Interviewer: The target is a blue (type 1) copper domain-containing protein from Halobacteria: MVETRRSFLRAAGVTALAATAGCITDAAETPEFLTDGPSYDGWFENTSNFTGTLDYTGRGQVEVEVGVPGNGGHFGFGPAAIKVSPRTVVRWVWTGKGGSHDVVAVDGSFESDYHHQPGASFTHQFDEQGVHRYVCEAHAEKGMRGAVVVGH

The starting nanobody, numbered sequentially along its chain, is: QVQLVESGGGLVQAGDSLRLSCAASGLTFSDYKMGWFRQAPGREREFVASINPSGGRKYGTDSVKGRFAISRDNAKNTMYLQMNSLKPEDTAVYYCAAWVISSSGGVIYYWGQGTQVTVSS

Predicted starting complex, target first:
Amino acid sequence: MVETRRSFLRAAGVTALAATAGCITDAAETPEFLTDGPSYDGWFENTSNFTGTLDYTGRGQVEVEVGVPGNGGHFGFGPAAIKVSPRTVVRWVWTGKGGSHDVVAVDGSFESDYHHQPGASFTHQFDEQGVHRYVCEAHAEKGMRGAVVVGH
Amino acid sequence: QVQLVESGGGLVQAGDSLRLSCAASGLTFSDYKMGWFRQAPGREREFVASINPSGGRKYGTDSVKGRFAISRDNAKNTMYLQMNSLKPEDTAVYYCAAWVISSSGGVIYYWGQGTQVTVSS
Repeated sequence: MVETRRSFLRAAGVTALAATAGCITDAAETPEFLTDGPSYDGWFENTSNFTGTLDYTGRGQVEVEVGVPGNGGHFGFGPAAIKVSPRTVVRWVWTGKGGSHDVVAVDGSFESDYHHQPGASFTHQFDEQGVHRYVCEAHAEKGMRGAVVVGH
Repeated sequence: QVQLVESGGGLVQAGDSLRLSCAASGLTFSDYKMGWFRQAPGREREFVASINPSGGRKYGTDSVKGRFAISRDNAKNTMYLQMNSLKPEDTAVYYCAAWVISSSGGVIYYWGQGTQVTVSS
């Protein structure tokens, strides 16, 4: 009864099929790390939440959280590094943690406003192949850095 | 050689105002984003406010929003922080910063020496 219902809800919650918001088919699967990811030439050397490059190729939209644990606080992009196909839209979504953050490309191709509220967002569509490095300008000194690799 | 020199700090009482200035030399001032950071005793340096090169885009963190106003005068190579309704928790060393994101992949910061602001109750 109550235990069974709770156990069923945990199991159903695990399979939640809310994750099957699977009408968003390109978000259905856990991405894998690249085995041959870029070295980034030391870009992430002080970025404690960098663990490798996640392969999101073949998706129309990918989300990156702004203000995840890392670098001595909530000063990380989560994931720090992703690979996407050309024409992919990346949506940065603020967690509301770590104070105010922005998302600014090193090459000047995109720049968000600063946000601090959970659920704030910023989008950019990537077309040009290559490695697109970006920072939070307020927290780059602490290691708040990201990269989007665009390719096939 | 780039130099940033802060001024206008001091000892004031809660509710008072101060205006900080940051005079810059050795750079093309209008090419740089500028901002203020602060460090209270025993705490890490924290971001306070920023302003883009043209001065048209400004930001202040929640703890100072509505009380502090950042501005810049590119003709005078000077950035300002108008601090109103000061509180004891605003007590810190205030640092001026200028930065660019380099084409070679880094963020290059220049820092001032800092100016003390002390707010007594």

Designer: Every structure and effect here comes from computed predictions, and none is measured.

Interviewer: Does aspartate in place of the nanobody's Tyr109 reduce binding to the target?

Designer: Yes, it is predicted to reduce it. The swap trades an aromatic ring in CDR3 for a short, negative side chain. Neither version docks in a reliable position, so contacts cannot explain the drop. The starting design remains the baseline.

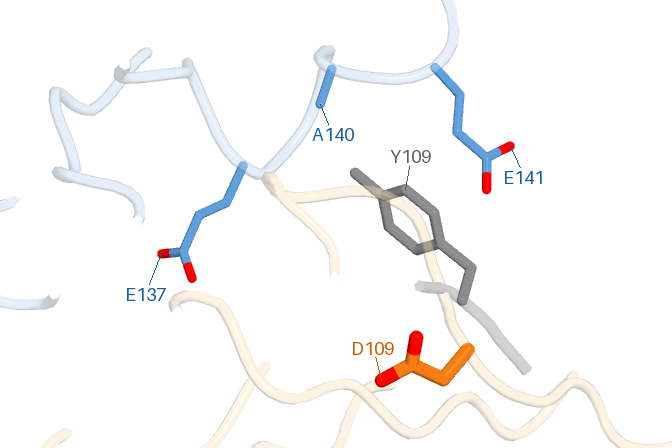
Aspartate in place of Tyr109, with the old side chain gray, the new one orange, and the target's Glu137, Ala140 and Glu141 blue. These views use one predicted model apiece and draw its polar contacts as dashes; only those that persist from model to model count as bonds in the text.

Interviewer: Quick question: does threonine in place of Arg57 make the nanobody bind better?

Designer: Yes, predicted binding goes up sharply, and this mutant becomes the baseline. With arginine at this CDR2 position, the binding arrangement was uncertain. The complex now settles, yet Thr57 makes no consistent contact with the target. The benefit may be indirect, perhaps from removing a long, charged side chain that hindered docking.

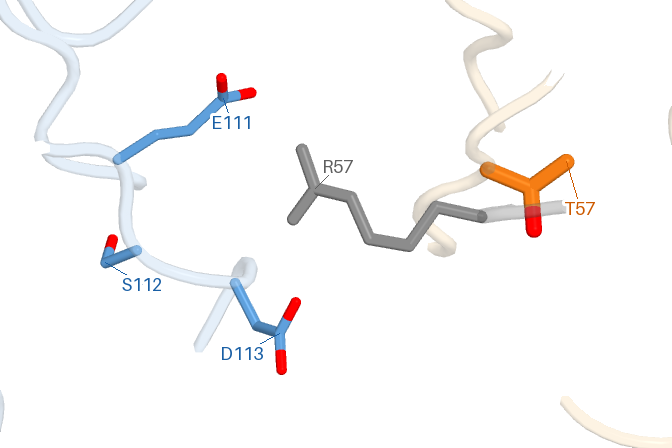
Threonine in place of Arg57, shown with the target's Glu111, Ser112 and Asp113.

Interviewer: Identify the impact of glycine in place of Ile101 on binding strength.

Designer: Predicted strength falls steeply, so isoleucine stays. From CDR3, it rests against the target's Val104, Val106 and Glu137, whereas glycine only grazes Val106. The binder's Val107 also loses the target's Ala140. New packing by the binder's Trp99 on Glu137 and Tyr109 on Ala140 does not compensate. The target's valines probably need a hydrophobic partner, and glycine may loosen the loop too.

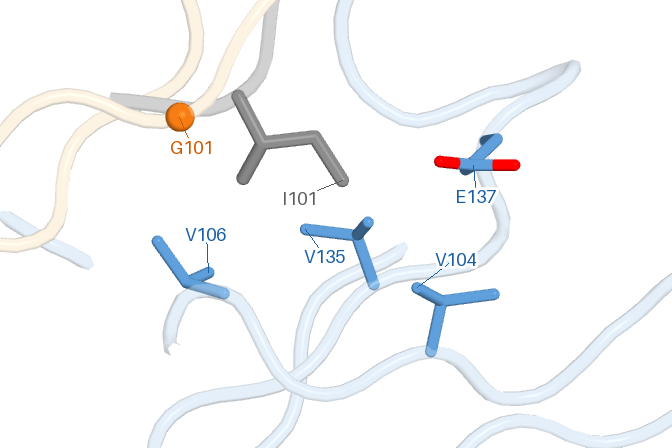
Glycine in place of Ile101, shown with the target's Val104, Val106, Val135 and Glu137.

Interviewer: Is the mutant with isoleucine in place of Lys58 likely to gain or lose affinity?

Designer: It is expected to lose a great deal, and the baseline stands. This CDR2 lysine forms salt bridges with the target's Asp102, Glu111 and Glu137, lies against Glu111 and Tyr114, and hydrogen-bonds to the backbone of Ser112. With isoleucine, the model finds no dependable placement for the nanobody. A short hydrocarbon side chain cannot balance that acidic cluster, which is the likely cause.

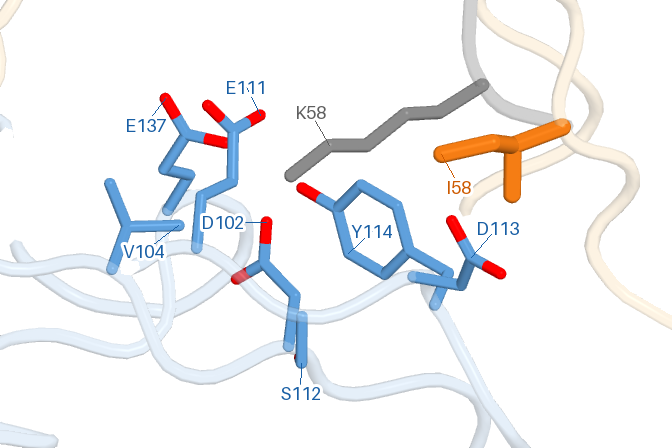
Isoleucine in place of Lys58, shown with target residues including Asp102, Glu111, Ser112, Tyr114 and Glu137.

Interviewer: Would the mutant with tyrosine in place of Ser103 bind more weakly than the baseline, or more strongly?

Designer: More weakly, the prediction says, so it is dropped. The CDR3 serine brushes the target's Trp43, Val106 and Arg133, while tyrosine keeps only a faint touch on Val106. The ring adds no real packing and may be too bulky for this spot.

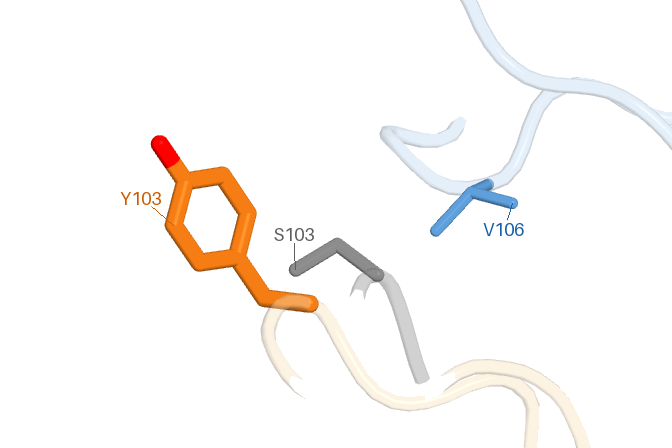
Tyrosine in place of Ser103, with the old binder laid onto the new pose, beside the target's Val106.

Interviewer: If the baseline acquires tyrosine in place of Trp99, which direction would binding move?

Designer: Probably nowhere; the prediction stays flat, and tryptophan is retained. This CDR3 residue hydrogen-bonds to the target's Glu137, and tyrosine leans against the same glutamate instead. That suggests either aromatic side chain serves, and that this particular hydrogen bond is replaceable.

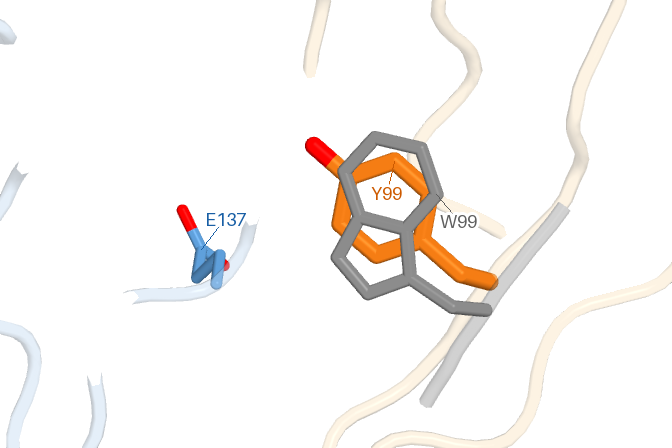
Tyrosine in place of Trp99, shown with the target's Glu137.

Interviewer: Does tyrosine in place of Lys33 reduce binding?

Designer: Yes, predicted binding drops heavily, so the lysine stays. It reaches from CDR1 to form salt bridges with the target's Glu111 and Glu137, also packing against the latter. With neutral tyrosine, the nanobody has no well-defined position on the target. The acidic cluster seems to need positive charge from here as well as from the binder's Lys58.

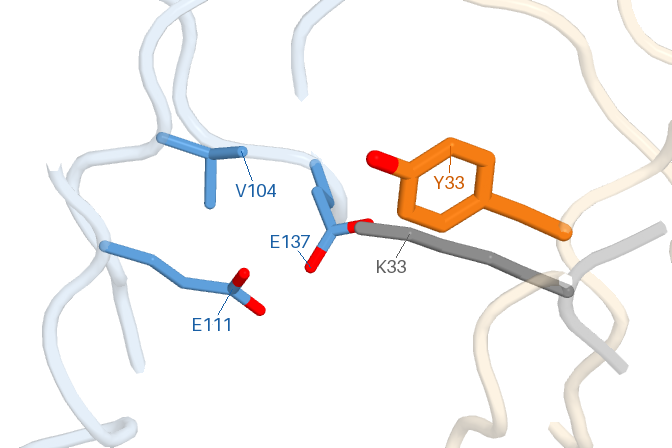
Tyrosine in place of Lys33, shown with the target's Val104, Glu111 and Glu137.

Interviewer: Does asparagine in place of Val107 improve binding?

Designer: No, computed binding stays about the same, and the swap is not kept. The CDR3 valine sits against the target's Val135 and Ala140, whereas polar asparagine merely skims Arg145. Meanwhile, the binder's Ile101 picks up Val135 and its Tyr109 picks up Ala140. Neighbors covering the vacated hydrophobic surface may be why so little changes.

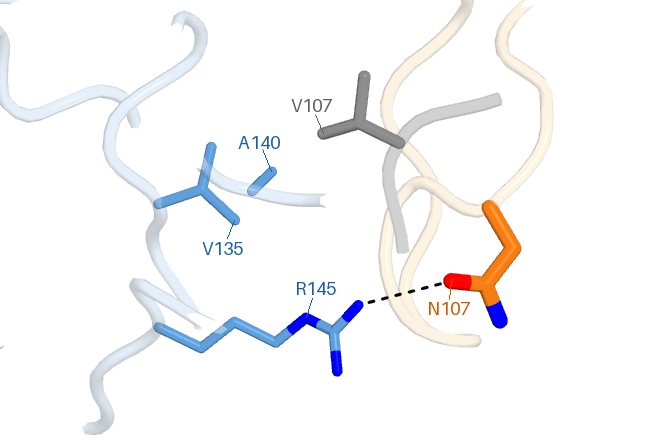
Asparagine in place of Val107, shown with the target's Val135, Ala140 and Arg145.

Interviewer: What is the impact of serine in place of Gly105?

Designer: Predicted binding strength increases, making this mutant the baseline. The glycine, in CDR3, lightly touches the target's Arg145, and serine shows no persistent contact in this model, so the contacts do not account for the gain. One possibility is that replacing flexible glycine steadies the loop.

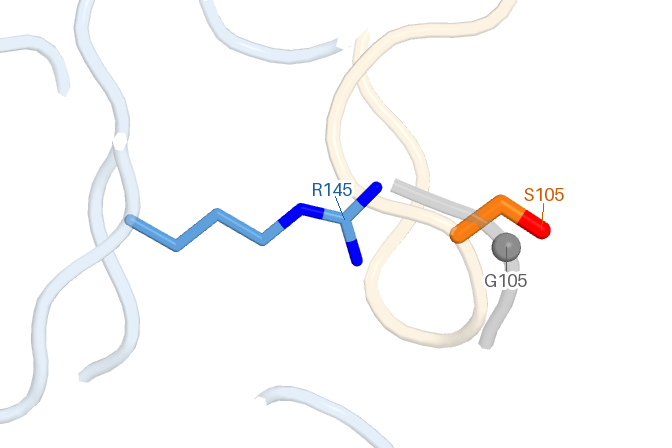
Serine in place of Gly105, shown with the target's Arg145.

Interviewer: Assess whether glutamate in place of Tyr59 is likely to gain or lose affinity.

Designer: It is predicted to lose affinity, so tyrosine remains. Both side chains at this CDR2 position only glance off the target's Tyr114, and the mutant even adds a hydrogen bond from the binder's Asp62 to the target's Gln117. Those contacts leave the loss unexplained, though extra negative charge could be unwelcome on a binder facing an acidic surface.

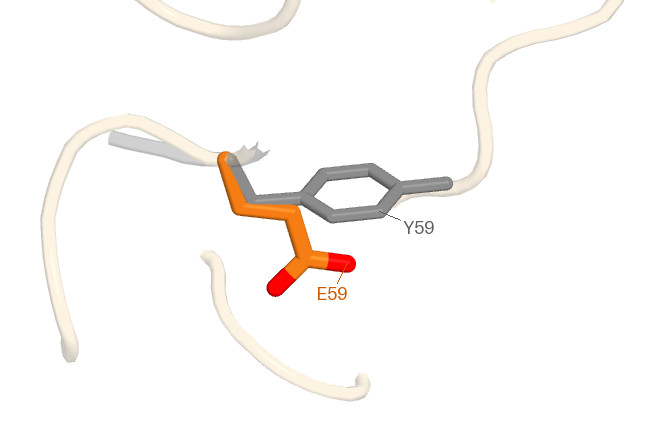
Glutamate in place of Tyr59, with no target residue close enough to be drawn.

Interviewer: Now that the baseline carries Ser105, would tyrosine in place of Lys33 make it bind more weakly or more strongly?

Designer: Much more weakly, by prediction, and Lys33 stays again. This time the nanobody does dock, and tyrosine still packs against the target's Glu137. However, the salt bridges to Glu111 and Glu137 are gone, and the binder's Trp111 no longer rests on the target's Glu141. Packing alone apparently cannot stand in for the charge.

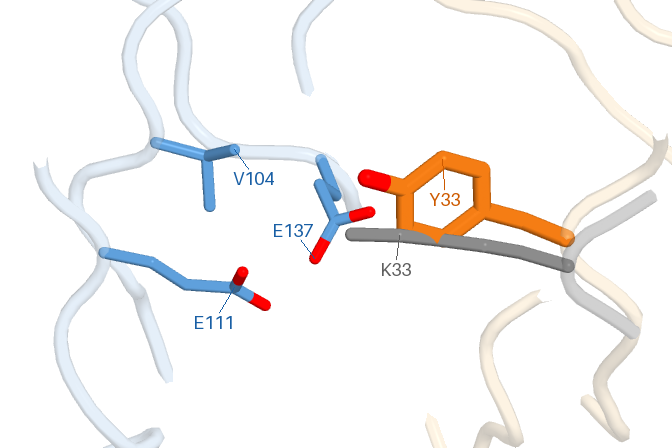
Tyrosine in place of Lys33 on the Ser105 baseline, shown with the target's Val104, Glu111 and Glu137.

Interviewer: Suppose the baseline acquires glutamine in place of Ser105. Which way would binding move?

Designer: Modelled binding stays level, so serine is kept. Neither residue holds a lasting contact with the target, and the binder's Trp111 loses its packing on the target's Glu141 at no evident cost. The tie fits the idea that leaving glycine behind matters more than which polar side chain replaces it.

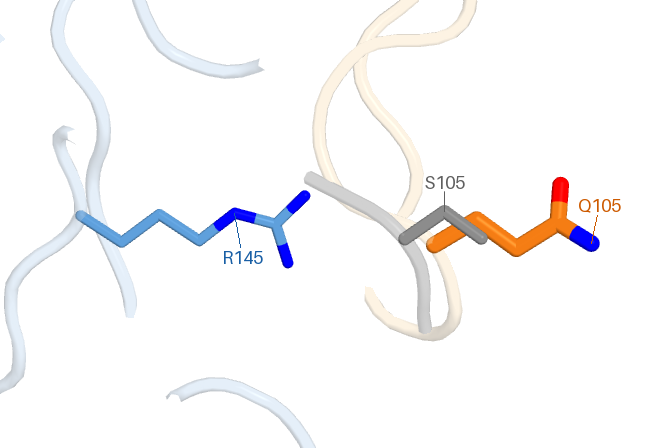
Glutamine in place of Ser105, shown with the target's Arg145.

Interviewer: Does arginine in place of Ser104 reduce binding?

Designer: No, predicted binding holds, and the baseline is unchanged. Neither serine nor arginine at this CDR3 position engages the target consistently. Added positive charge seems to achieve little without an acidic partner in reach.

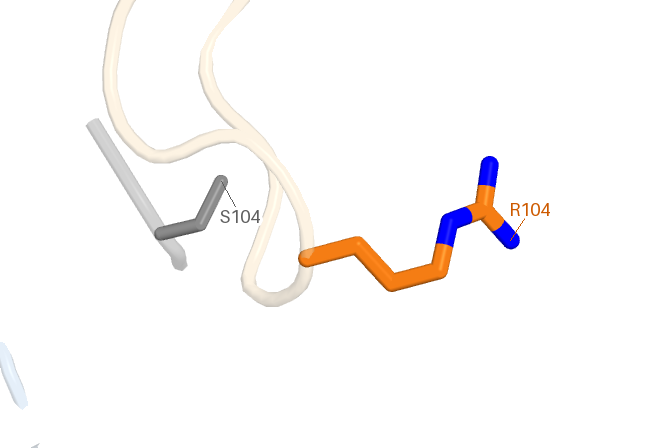
Arginine in place of Ser104, with the old binder laid onto the new pose and no target residue close enough to be drawn.

Interviewer: Does arginine in place of Tyr109 make the nanobody bind better?

Designer: Yes, computed binding goes up, and this becomes the baseline. In CDR3, tyrosine hydrogen-bonds to the backbone of the target's Glu137 and packs against Glu141. Arginine preserves both interactions and adds a salt bridge to Glu141. That probably outweighs the losses elsewhere: the binder's Phe47 leaves the target's Ala138, and its Trp111 gives up hydrogen bonding and packing with Glu141. A preference for positive charge would also fit aspartate's earlier setback here, although that structure was uncertain.

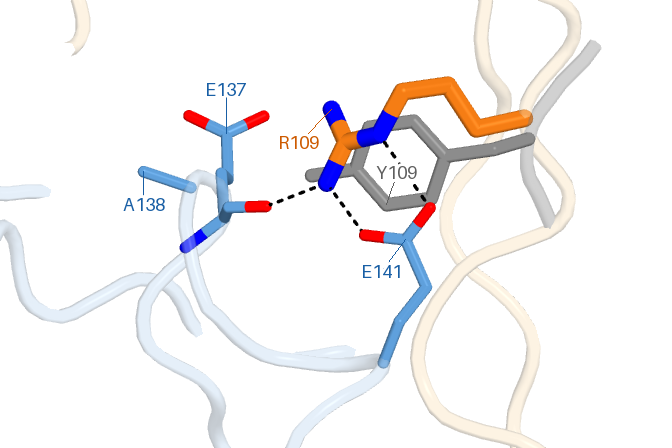
Arginine in place of Tyr109, shown with the target's Glu137, Ala138 and Glu141.

Interviewer: Identify the impact of asparagine in place of Ser103.

Designer: Predicted strength is essentially unaffected, so serine stays. Its light touches on the target's Trp43, Val106 and Arg133 give way to firmer packing on Val106 alone. Given the tyrosine result, this CDR3 position seems to accept modest polar side chains more readily than a large ring.

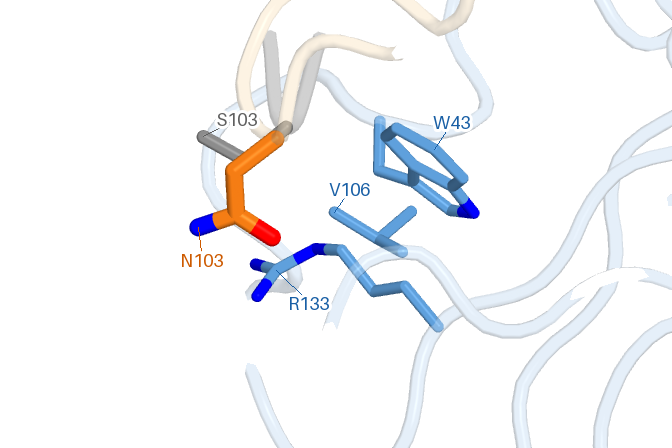
Asparagine in place of Ser103, shown with the target's Trp43, Val106 and Arg133.

Interviewer: Which design comes out best overall?

Designer: The one with threonine in place of Arg57, serine in place of Gly105 and arginine in place of Tyr109. It is predicted to bind far better than the start, with a confidently modelled interface. Its sequence is: QVQLVESGGGLVQAGDSLRLSCAASGLTFSDYKMGWFRQAPGREREFVASINPSGGTKYGTDSVKGRFAISRDNAKNTMYLQMNSLKPEDTAVYYCAAWVISSSSGVIRYWGQGTQVTVSS

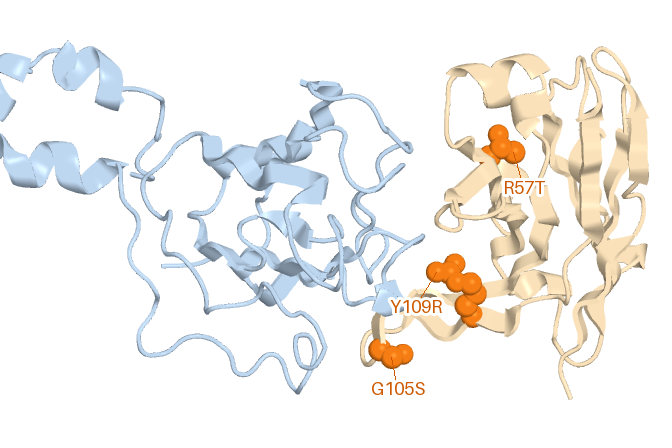
The whole final complex, with the target pale blue, the binder pale orange, and side chains that differ from the start as orange spheres.

Interviewer: What does this target want from a binder?

Designer: The predictions favor well-placed positive charge: the binder's Lys58 against the target's Asp102, Glu111 and Glu137, Lys33 against Glu111 and Glu137, and Arg109 against Glu141. They also favor hydrophobic bulk at binder position 101, where isoleucine covers the target's Val104 and Val106. Either tryptophan or tyrosine suits position 99, beside the target's Glu137.

Threonine is preferred to arginine at binder position 57, and serine or glutamine to glycine at 105, where the final model shows a backbone hydrogen bond to the target's Arg145. The binder's Val107 meets the target's Ala140 but tolerates asparagine. Framework residues add contacts that no swap tests directly, with Phe37 on the target's Ala138, Phe47 on Tyr114, Thr61 on His116, and the Gly60 backbone bonding to Ser100.

On the binder, the predictions argue against neutral replacements for Lys33 or Lys58, glycine at 101, a large ring at 103, and acidic side chains at 59 or 109.